The surface this nanobody covers on the ribonuclease VapC runs across helices, loops and short stretches of strand, mixing aromatic and aliphatic side chains with several acidic ones.

The target sequence is: MLVFDTTFLLDYLDGVDATADYLAANEAKPFHAVSLSLFEVYRGAAQAGGSDQLETAADGLAWLDALPLTEPAAREAALIEASLLDDGACVNLGDTLIAGVCRHHDARIVTRDDHFDRVPGLDVETY

The starting nanobody is: EVQLLESGGGEVQPGGSLRLSCAASGFTIGRYIISWYRQAPGKQREWVSVILPIGLTSYAESVKGRFTISRDNAKNTLYLQMSSLRAEDTAVYYCAKRGFSSDDDEFHYWGQGTLVTVKP

Folding the sequences together gives this model.
């Protein structure tokens, strides 16, 4: 199970070749994004060009299977935040929630961001 | 229902060219990840090329520089332009749409295939 975060999705929509290569190399695996990552992409599109730009972004990401923030995933995110605060690390709320969803599903998160490396028990891959 | 129909296969001499087509119905081809695969006699089906919704393409190393994937969204049709064909390109060629993990019965939707034969 592969989960693409906001950084991957933005690079994909910008036409970055590394994202195409990654998807081709992993064609046999399920492709997901957390709904919060989708929101982050869609809010940028809506701010830049309203509902028309949002619809363009959504059409470009129709191939993704969205993962919701469920109650069990929220529990995982709370444990992640508590652990990071005990270690003196700082990860924003959005990244913490995304990490909670991914850890709940034992998913590999695919990202350009190094913030997820600090999350215990999270499988992180760069592209 | 998702349906894919390949055509354009045939016999060709080494160094020749063919253009394969895949007519799609039941979904909008430009919104999903669509690929070409091939299966040579006695071998496993192998990935050949992909086109992403944003238009980015990728190719198996064995076909880079010789094959070009494209699509026509108005006709809901995927293409594979093959050139500099070799004996090892002889196979049944399939187009495929990726499914979702929630569609556990079929992760990929396949066409029936079209045969390409490159004469020795």
């Amino acid at each position: 199970m592969l989960v693409f975060d906001t950084t991957f999705l933005l690079d994909y929509l910008d036409g970055v070749d590394a994202t195409a290569d990654y998807l081709a190399a992993n064609e046999a695996k399920p492709f997901h994004a957390v709904s919060l990552s989708l929101f982050e992409v869609y809010r940028g599109a809506a701010q830049a060009g309203g509902s028309d730009q949002l619809e363009t972004a959504a059409d470009g990401l129709a191939w993704l299977d969205a993962l919701p923030l469920t109650e069990p995933a929220a529990r995982e995110a709370a444990l992640i935040e508590a652990s990071l605060l005990d270690d003196g690390a700082c990860v924003n709320l959005g990244d913490t929630l995304i990490a909670g969803v991914c850890r709940h599903h034992d998913a590999r998160i695919v990202t350009r961001d190094d913030h997820f490396d600090r999350v215990p028990g999270l499988d992180v891959e760069t592209y | 229902e998702v349906q894919l129909l390949e055509s354009g296969g045939g016999e060709v001499q080494p160094g020749g060219s063919l253009r394969l087509s895949c007519a799609a119905s039941g979904f909008t081809i430009g919104r999903y990840i669509i690929s070409w695969y091939r299966q040579a006699p006695g071998k496993q089906r192998e990935w050949v090329s992909v086109i992403l919704p944003i238009g980015l393409t990728s190719y198996a190393e064995s076909v880079k520089g010789r094959f070009t994937i494209s699509r026509d969204n108005a006709k809901n049709t995927l293409y594979l332009q093959m050139s500099s064909l070799r004996a090892e390109d002889t196979a049944v060629y399939y187009c495929a749409k990726r499914g979702f993990s929630s569609d556990d019965d079929e992760f990929h939707y396949w066409g029936q295939g079209t045969l390409v034969t490159v004469k020795p």

Residues are numbered sequentially along each chain, without an antibody numbering scheme. Each mutant is compared with the parent sequence, meaning the best design up to that point. All structures and changes in binding here come from computation, not experiment.

What happens with F107E, which puts an acid where the binder's CDR3 rests a phenylalanine against the target's K29 and P30? The mutant is predicted to bind worse and is dropped. No reliable pose emerges, but glutamate is probably a poor partner for the hydrocarbon parts of lysine and proline.

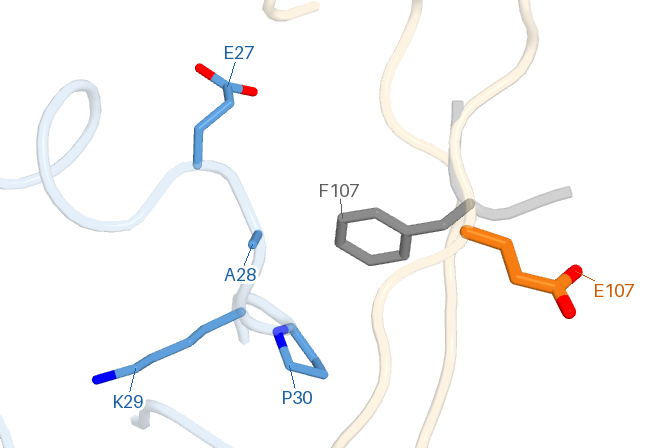
F107E beside target residues E27 to P30, with the old side chain in gray, the new one in orange and the target in blue. The close-ups each come from a single predicted structure, whose polar contacts are dashed; only those that persist from model to model count as bonds in the text.

How does F107L fare against the same two target residues? It is predicted to bind better and becomes the parent sequence. Leucine lies against the target's A28 and K29, suggesting that this loop suits a nonpolar group smaller than phenylalanine.

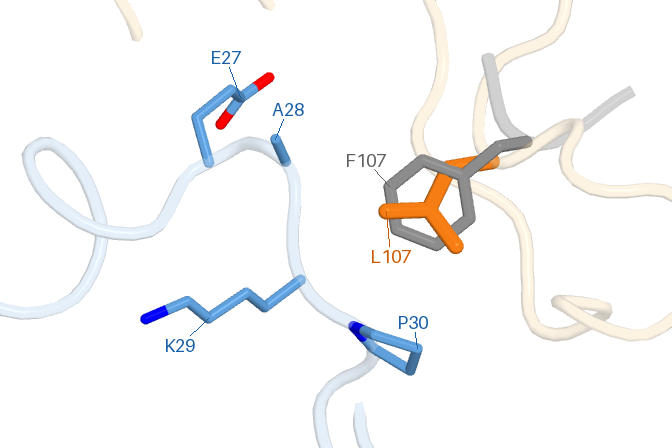
F107L beside target residues E27 to P30.

What about I33L+P53V, where CDR1's I33 touches the target's F31 and W63, and CDR2's P53 also meets W63? The predicted effect is strongly negative, so neither is kept. The model cannot place the binder with confidence. This aromatic patch may be sensitive to shape, though either substitution could be responsible.

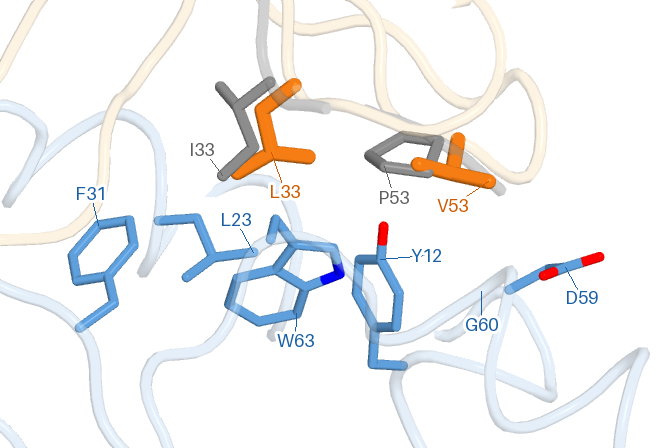
I33L+P53V near target residues F31, G60 and W63.

What does L56T+F100R do, given that L56 touches the target's G15 and A20 while F100 lies along its W63, L64 and D65? The pair is predicted to stabilize the complex and is carried forward. T56 keeps the A20 contact, and R100 stays against W63 while forming a salt bridge with D65. The binder's S101 and S102 gain hydrogen bonds to that aspartate, S58 reaches the target's A20, and W47 loses the target's E27. Charge pairing is a plausible contributor.

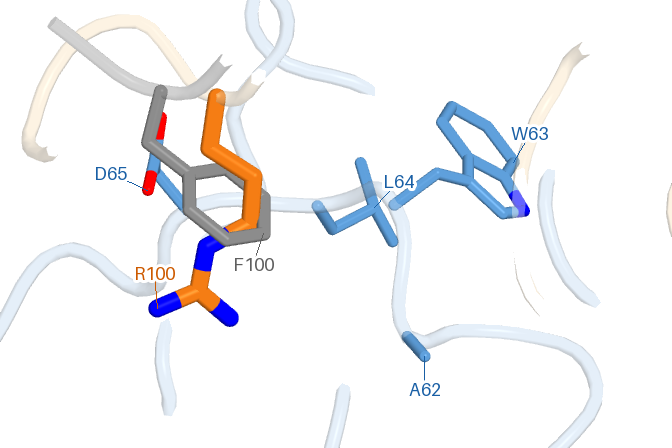
F100R beside target residues A62 to D65.

And L52F+S101I, where L52 sits against the target's Y12, A20 and L23, and S101 hydrogen bonds to its D65? The predicted effect is positive, and both join the parent sequence. F52 meets the same residues, while I101 keeps a backbone hydrogen bond to D65 and leans on the target's P30. The binder's T56 shifts from the target's A20 to G15, and S58 also leaves A20. Either larger side chain may bury more nonpolar surface.

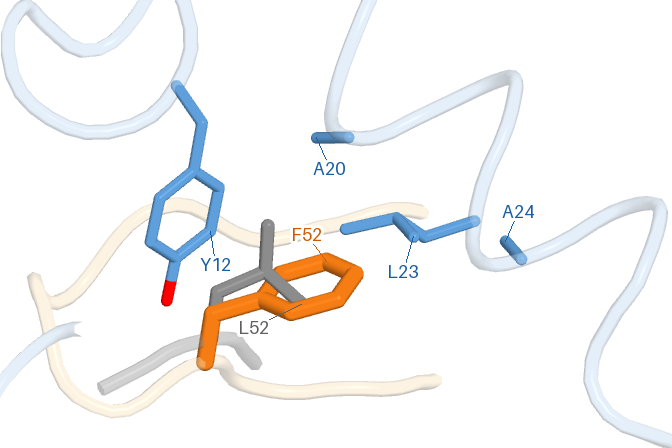
L52F among target residues Y12, A20, L23 and A24.

What follows from I54R, at a CDR2 position touching the target's Y12 and L13? This mutant is predicted to bind far worse and is discarded. Its pose is uncertain, but placing a long, charged side chain against these hydrophobic neighbors is likely costly.

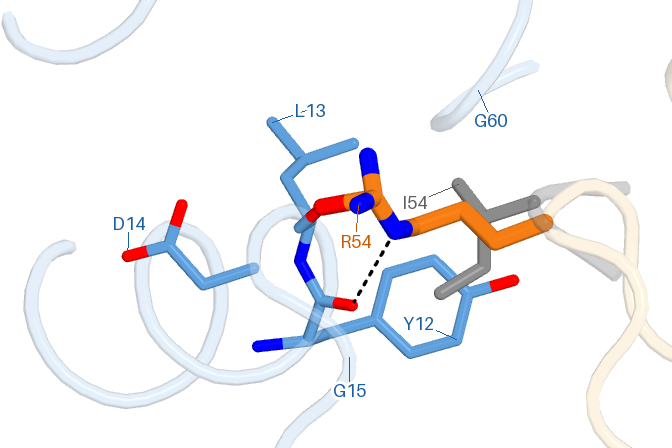
I54R near target residues Y12 to G15 and G60.

How does R31K+R100K compare, when R31 forms a salt bridge with the target's D59, and R100 engages its D65, W63 and A62 backbone? Predicted binding is about the same, and the parent sequence stays. K31 preserves its salt bridge. K100 loses its own, but touches W63 and D65 and hydrogen bonds to the target backbone at A62 and L64. Long, basic side chains of either kind seem to serve.

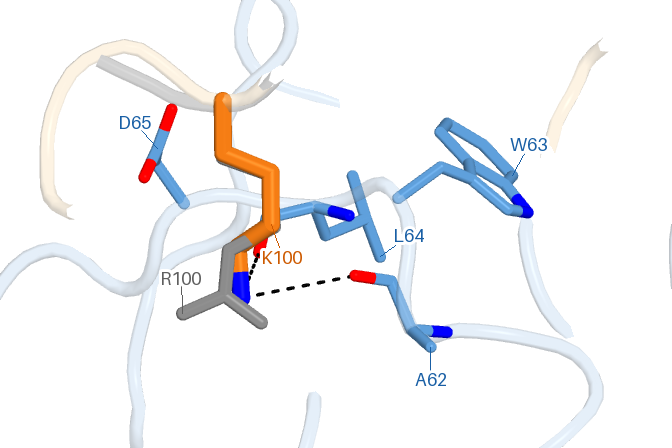
R100K beside target residues A62 to D65.

What about P53L+R98L, where P53 touches the target's G60 and W63, and CDR3's R98 rests on its F31 while hydrogen bonding to its E27 and K29 backbone? The pair is predicted to destabilize the complex greatly and is set aside. There is no dependable pose to inspect. Leucine offers neither proline's rigid ring nor arginine's hydrogen bond donors, and either loss could matter.

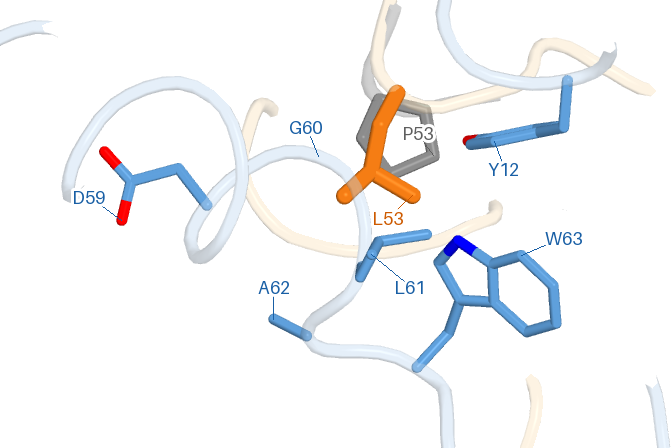
P53L, laid onto the earlier design's pose, near target residues Y12, G60 and W63.

What comes of I33P+H108D, with I33 against the target's F31 and W63, and CDR3's H108 touching and hydrogen bonding to its E27? The mutant is predicted to bind much worse, leaving the parent sequence in place. Its position on the target is unresolved. Proline might distort CDR1, or aspartate might repel E27.

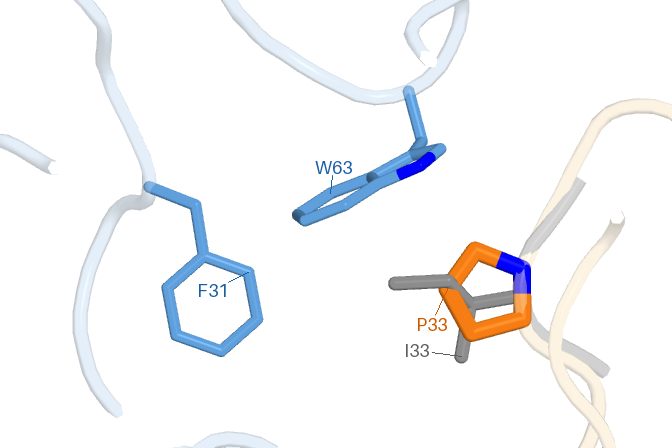
I33P beside target residues F31 and W63.

How does P53G+I101T play out, with P53 against the target's G60 and W63, and I101 meeting its P30 and D65? The predicted effect is large and negative, and both are dropped. G53 only grazes the target's Y12. T101 keeps its contacts and adds a hydrogen bond to D65, while the binder's R31 picks up the target's A62. Lost proline packing seems the likelier cause, though it is not tested alone.

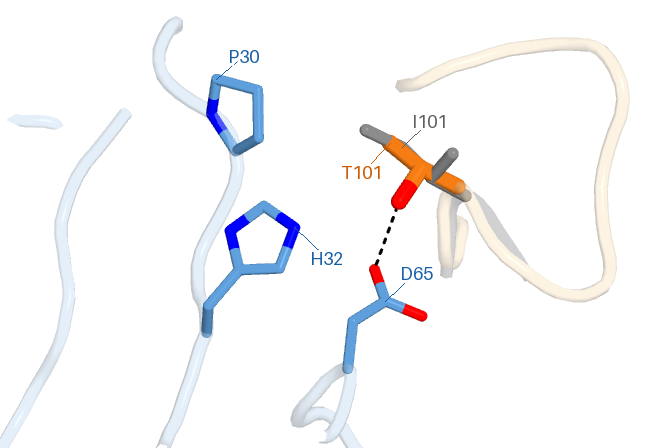
I101T near target residues P30, H32 and D65.

What if two CDR2 side chains trade places in F52I+I54F, where F52 covers the target's Y12, A20 and L23, and I54 its Y12 and L13? The swap is predicted to bind far worse and is not kept. It yields no trustworthy pose. Since the composition is unchanged, the placement of bulk probably matters more than overall hydrophobicity.

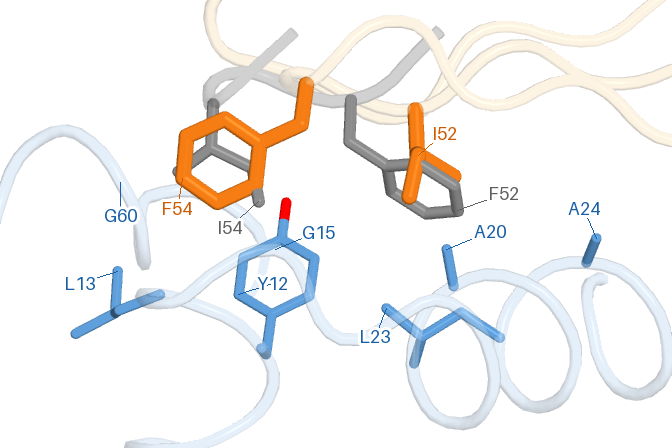
F52I+I54F near target residues Y12, L13, A20 and L23.

What does I34L do, at a CDR1 position with no steady target contact? It is predicted to stabilize the complex and enters the parent sequence. Leucine makes no lasting contact either, so the interface does not explain the gain. A change in the nanobody's internal packing is one possibility.

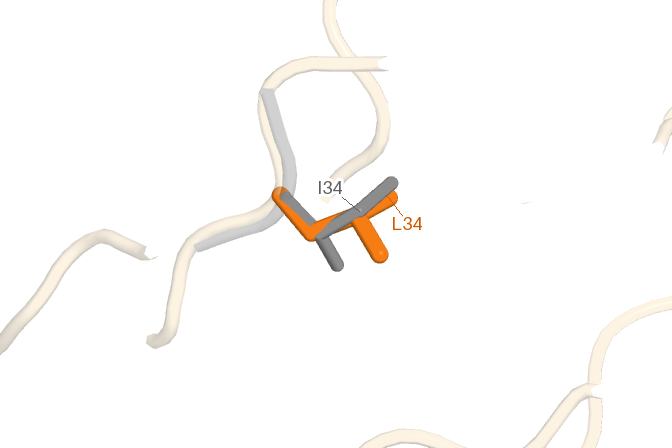
I34L, with no target residue close enough to draw.

How about I54P, replacing the isoleucine that lies on the target's Y12 and L13? The predicted effect is sharply negative, so isoleucine stays. Proline touches Y12 but no longer L13. Elsewhere, T56 gains the target's A20, and H108 loses packing against the target's E27. The short ring probably covers this helical patch too poorly.

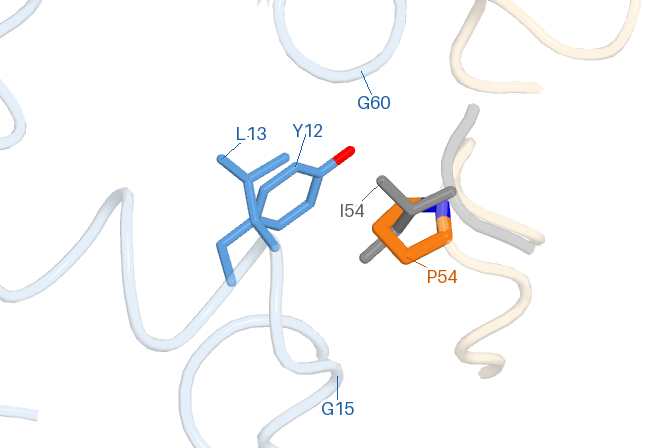
I54P near target residues Y12, L13, G15 and G60.

What happens when G99N adds a side chain to a CDR3 glycine with no consistent target contact? The mutant is predicted to bind better and becomes the parent sequence. N99 also lacks a steady contact, but neighboring R100 now lies against the target's L64 and D65, giving up a hydrogen bond to the L64 backbone. The benefit may come indirectly, through loop shape.

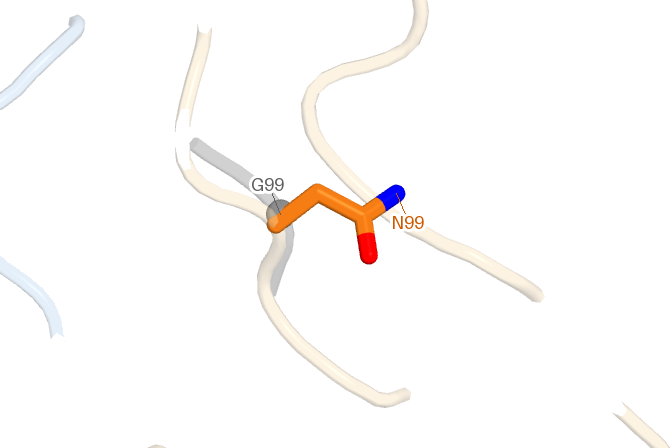
G99N, with no target residue near enough to show.

And I33V+R98W, altering I33 on the target's F31 and W63, and R98 on its F31 and its E27 and K29 backbone? The pair is predicted to destabilize the complex severely and is discarded. No convincing pose is found. Valine may leave a gap, or tryptophan may fit poorly against the target loop.

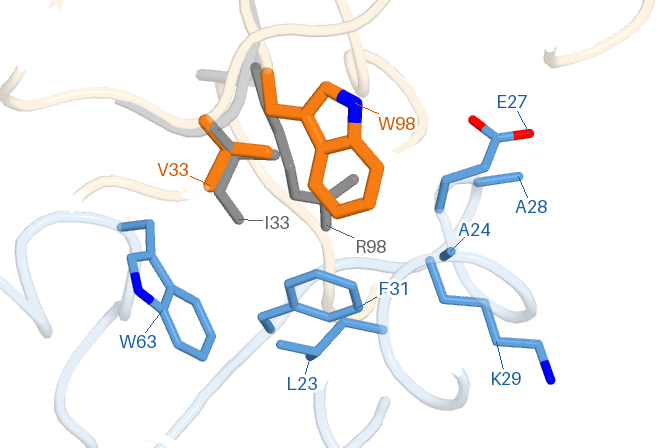
I33V+R98W, laid onto the earlier design's pose, near target residues E27, K29, F31 and W63.

What does R98H do on its own, at that same contact with the target's E27, K29 and F31? It is predicted to bind much worse, so arginine remains. Histidine retains those interactions, while the binder's L107 gains the target's P30 and H108 hydrogen bonds to the E27 backbone. The contacts do not explain the loss, though arginine's reach or dependable positive charge may matter.

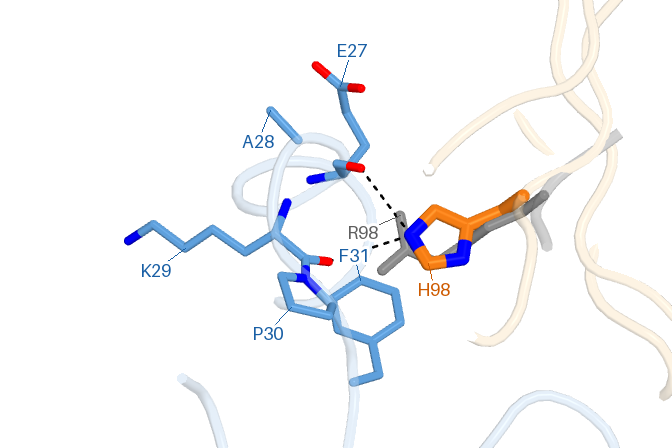
R98H beside target residues E27 to F31.

What about T56L, restoring the original leucine where threonine touches the target's G15? The predicted effect is neutral, and threonine stays. Leucine touches the target's G15 and A20, and the binder's S58 regains A20. This tolerance hints that F100R drove the earlier paired gain, although the surrounding sequence has since changed.

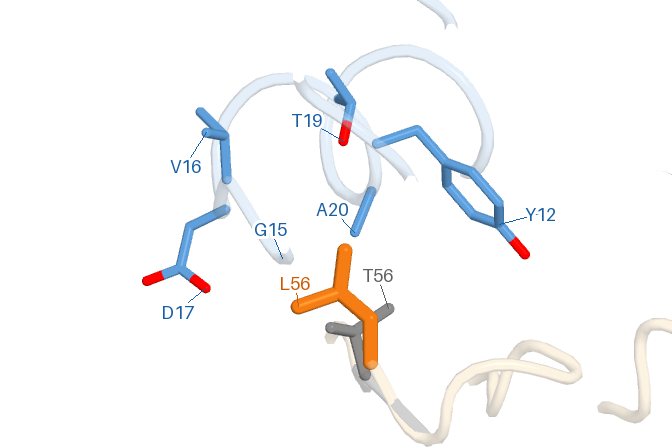
T56L near target residues Y12, G15 and A20.

How does S102Y fare, replacing a CDR3 serine that hydrogen bonds to the target's D65 through both backbone and side chain? It is predicted to destabilize the complex greatly and is dropped. Tyrosine keeps the backbone bond, lies against D65 and hydrogen bonds to the target's A66 backbone. These additions apparently cannot replace a small hydroxyl-bearing side chain bonded directly to the aspartate.

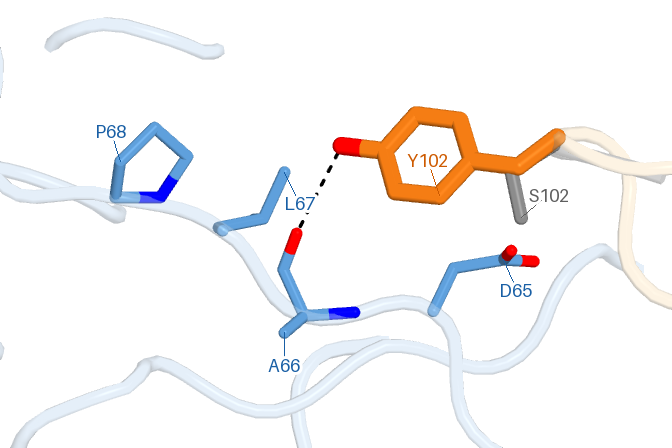
S102Y beside target residues D65 to P68.

The best design carries I34L+L52F+L56T+G99N+F100R+S101I+F107L. It is predicted to bind far better than the starting nanobody, with a confidently modelled interface.

Its sequence is: EVQLLESGGGEVQPGGSLRLSCAASGFTIGRYILSWYRQAPGKQREWVSVIFPIGTTSYAESVKGRFTISRDNAKNTLYLQMSSLRAEDTAVYYCAKRNRISDDDELHYWGQGTLVTVKP

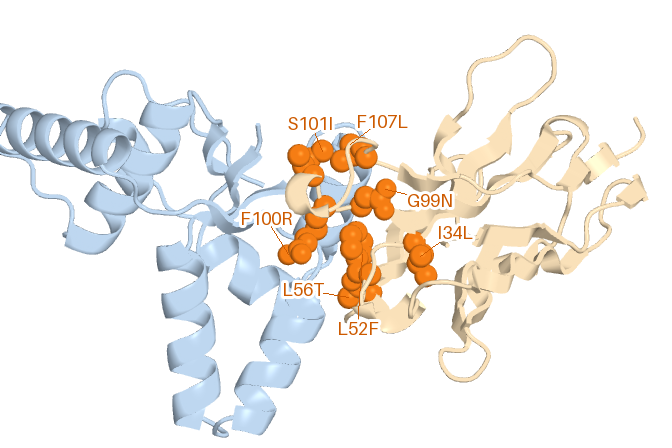
The final complex, with the target in pale blue, the binder in pale orange and side chains that differ from the start as orange spheres.

Against this target, the predictions favor a closely fitted hydrophobic center. The binder's I33 and P53 flank the target's W63, with I33 also on its F31, while the binder's F52 and I54 cover the helical patch around the target's Y12. Along the target's A28 to P30 loop, they favor aliphatic side chains, as in the binder's L107 and I101.

Around that center, the predictions favor arginine at binder position 98 to hold the target backbone, basic residues at 31 and 100 facing the target's D59 and D65, and serine at 102. Binder position 56 accepts threonine or leucine, and L34 and N99 help without steady contact. The things to avoid are an acid at 107, arginine or proline at 54, histidine at 98 and tyrosine at 102. Binder positions 33 and 53 are also best left alone: although they change only in paired substitutions, every such mutant is predicted to bind far worse.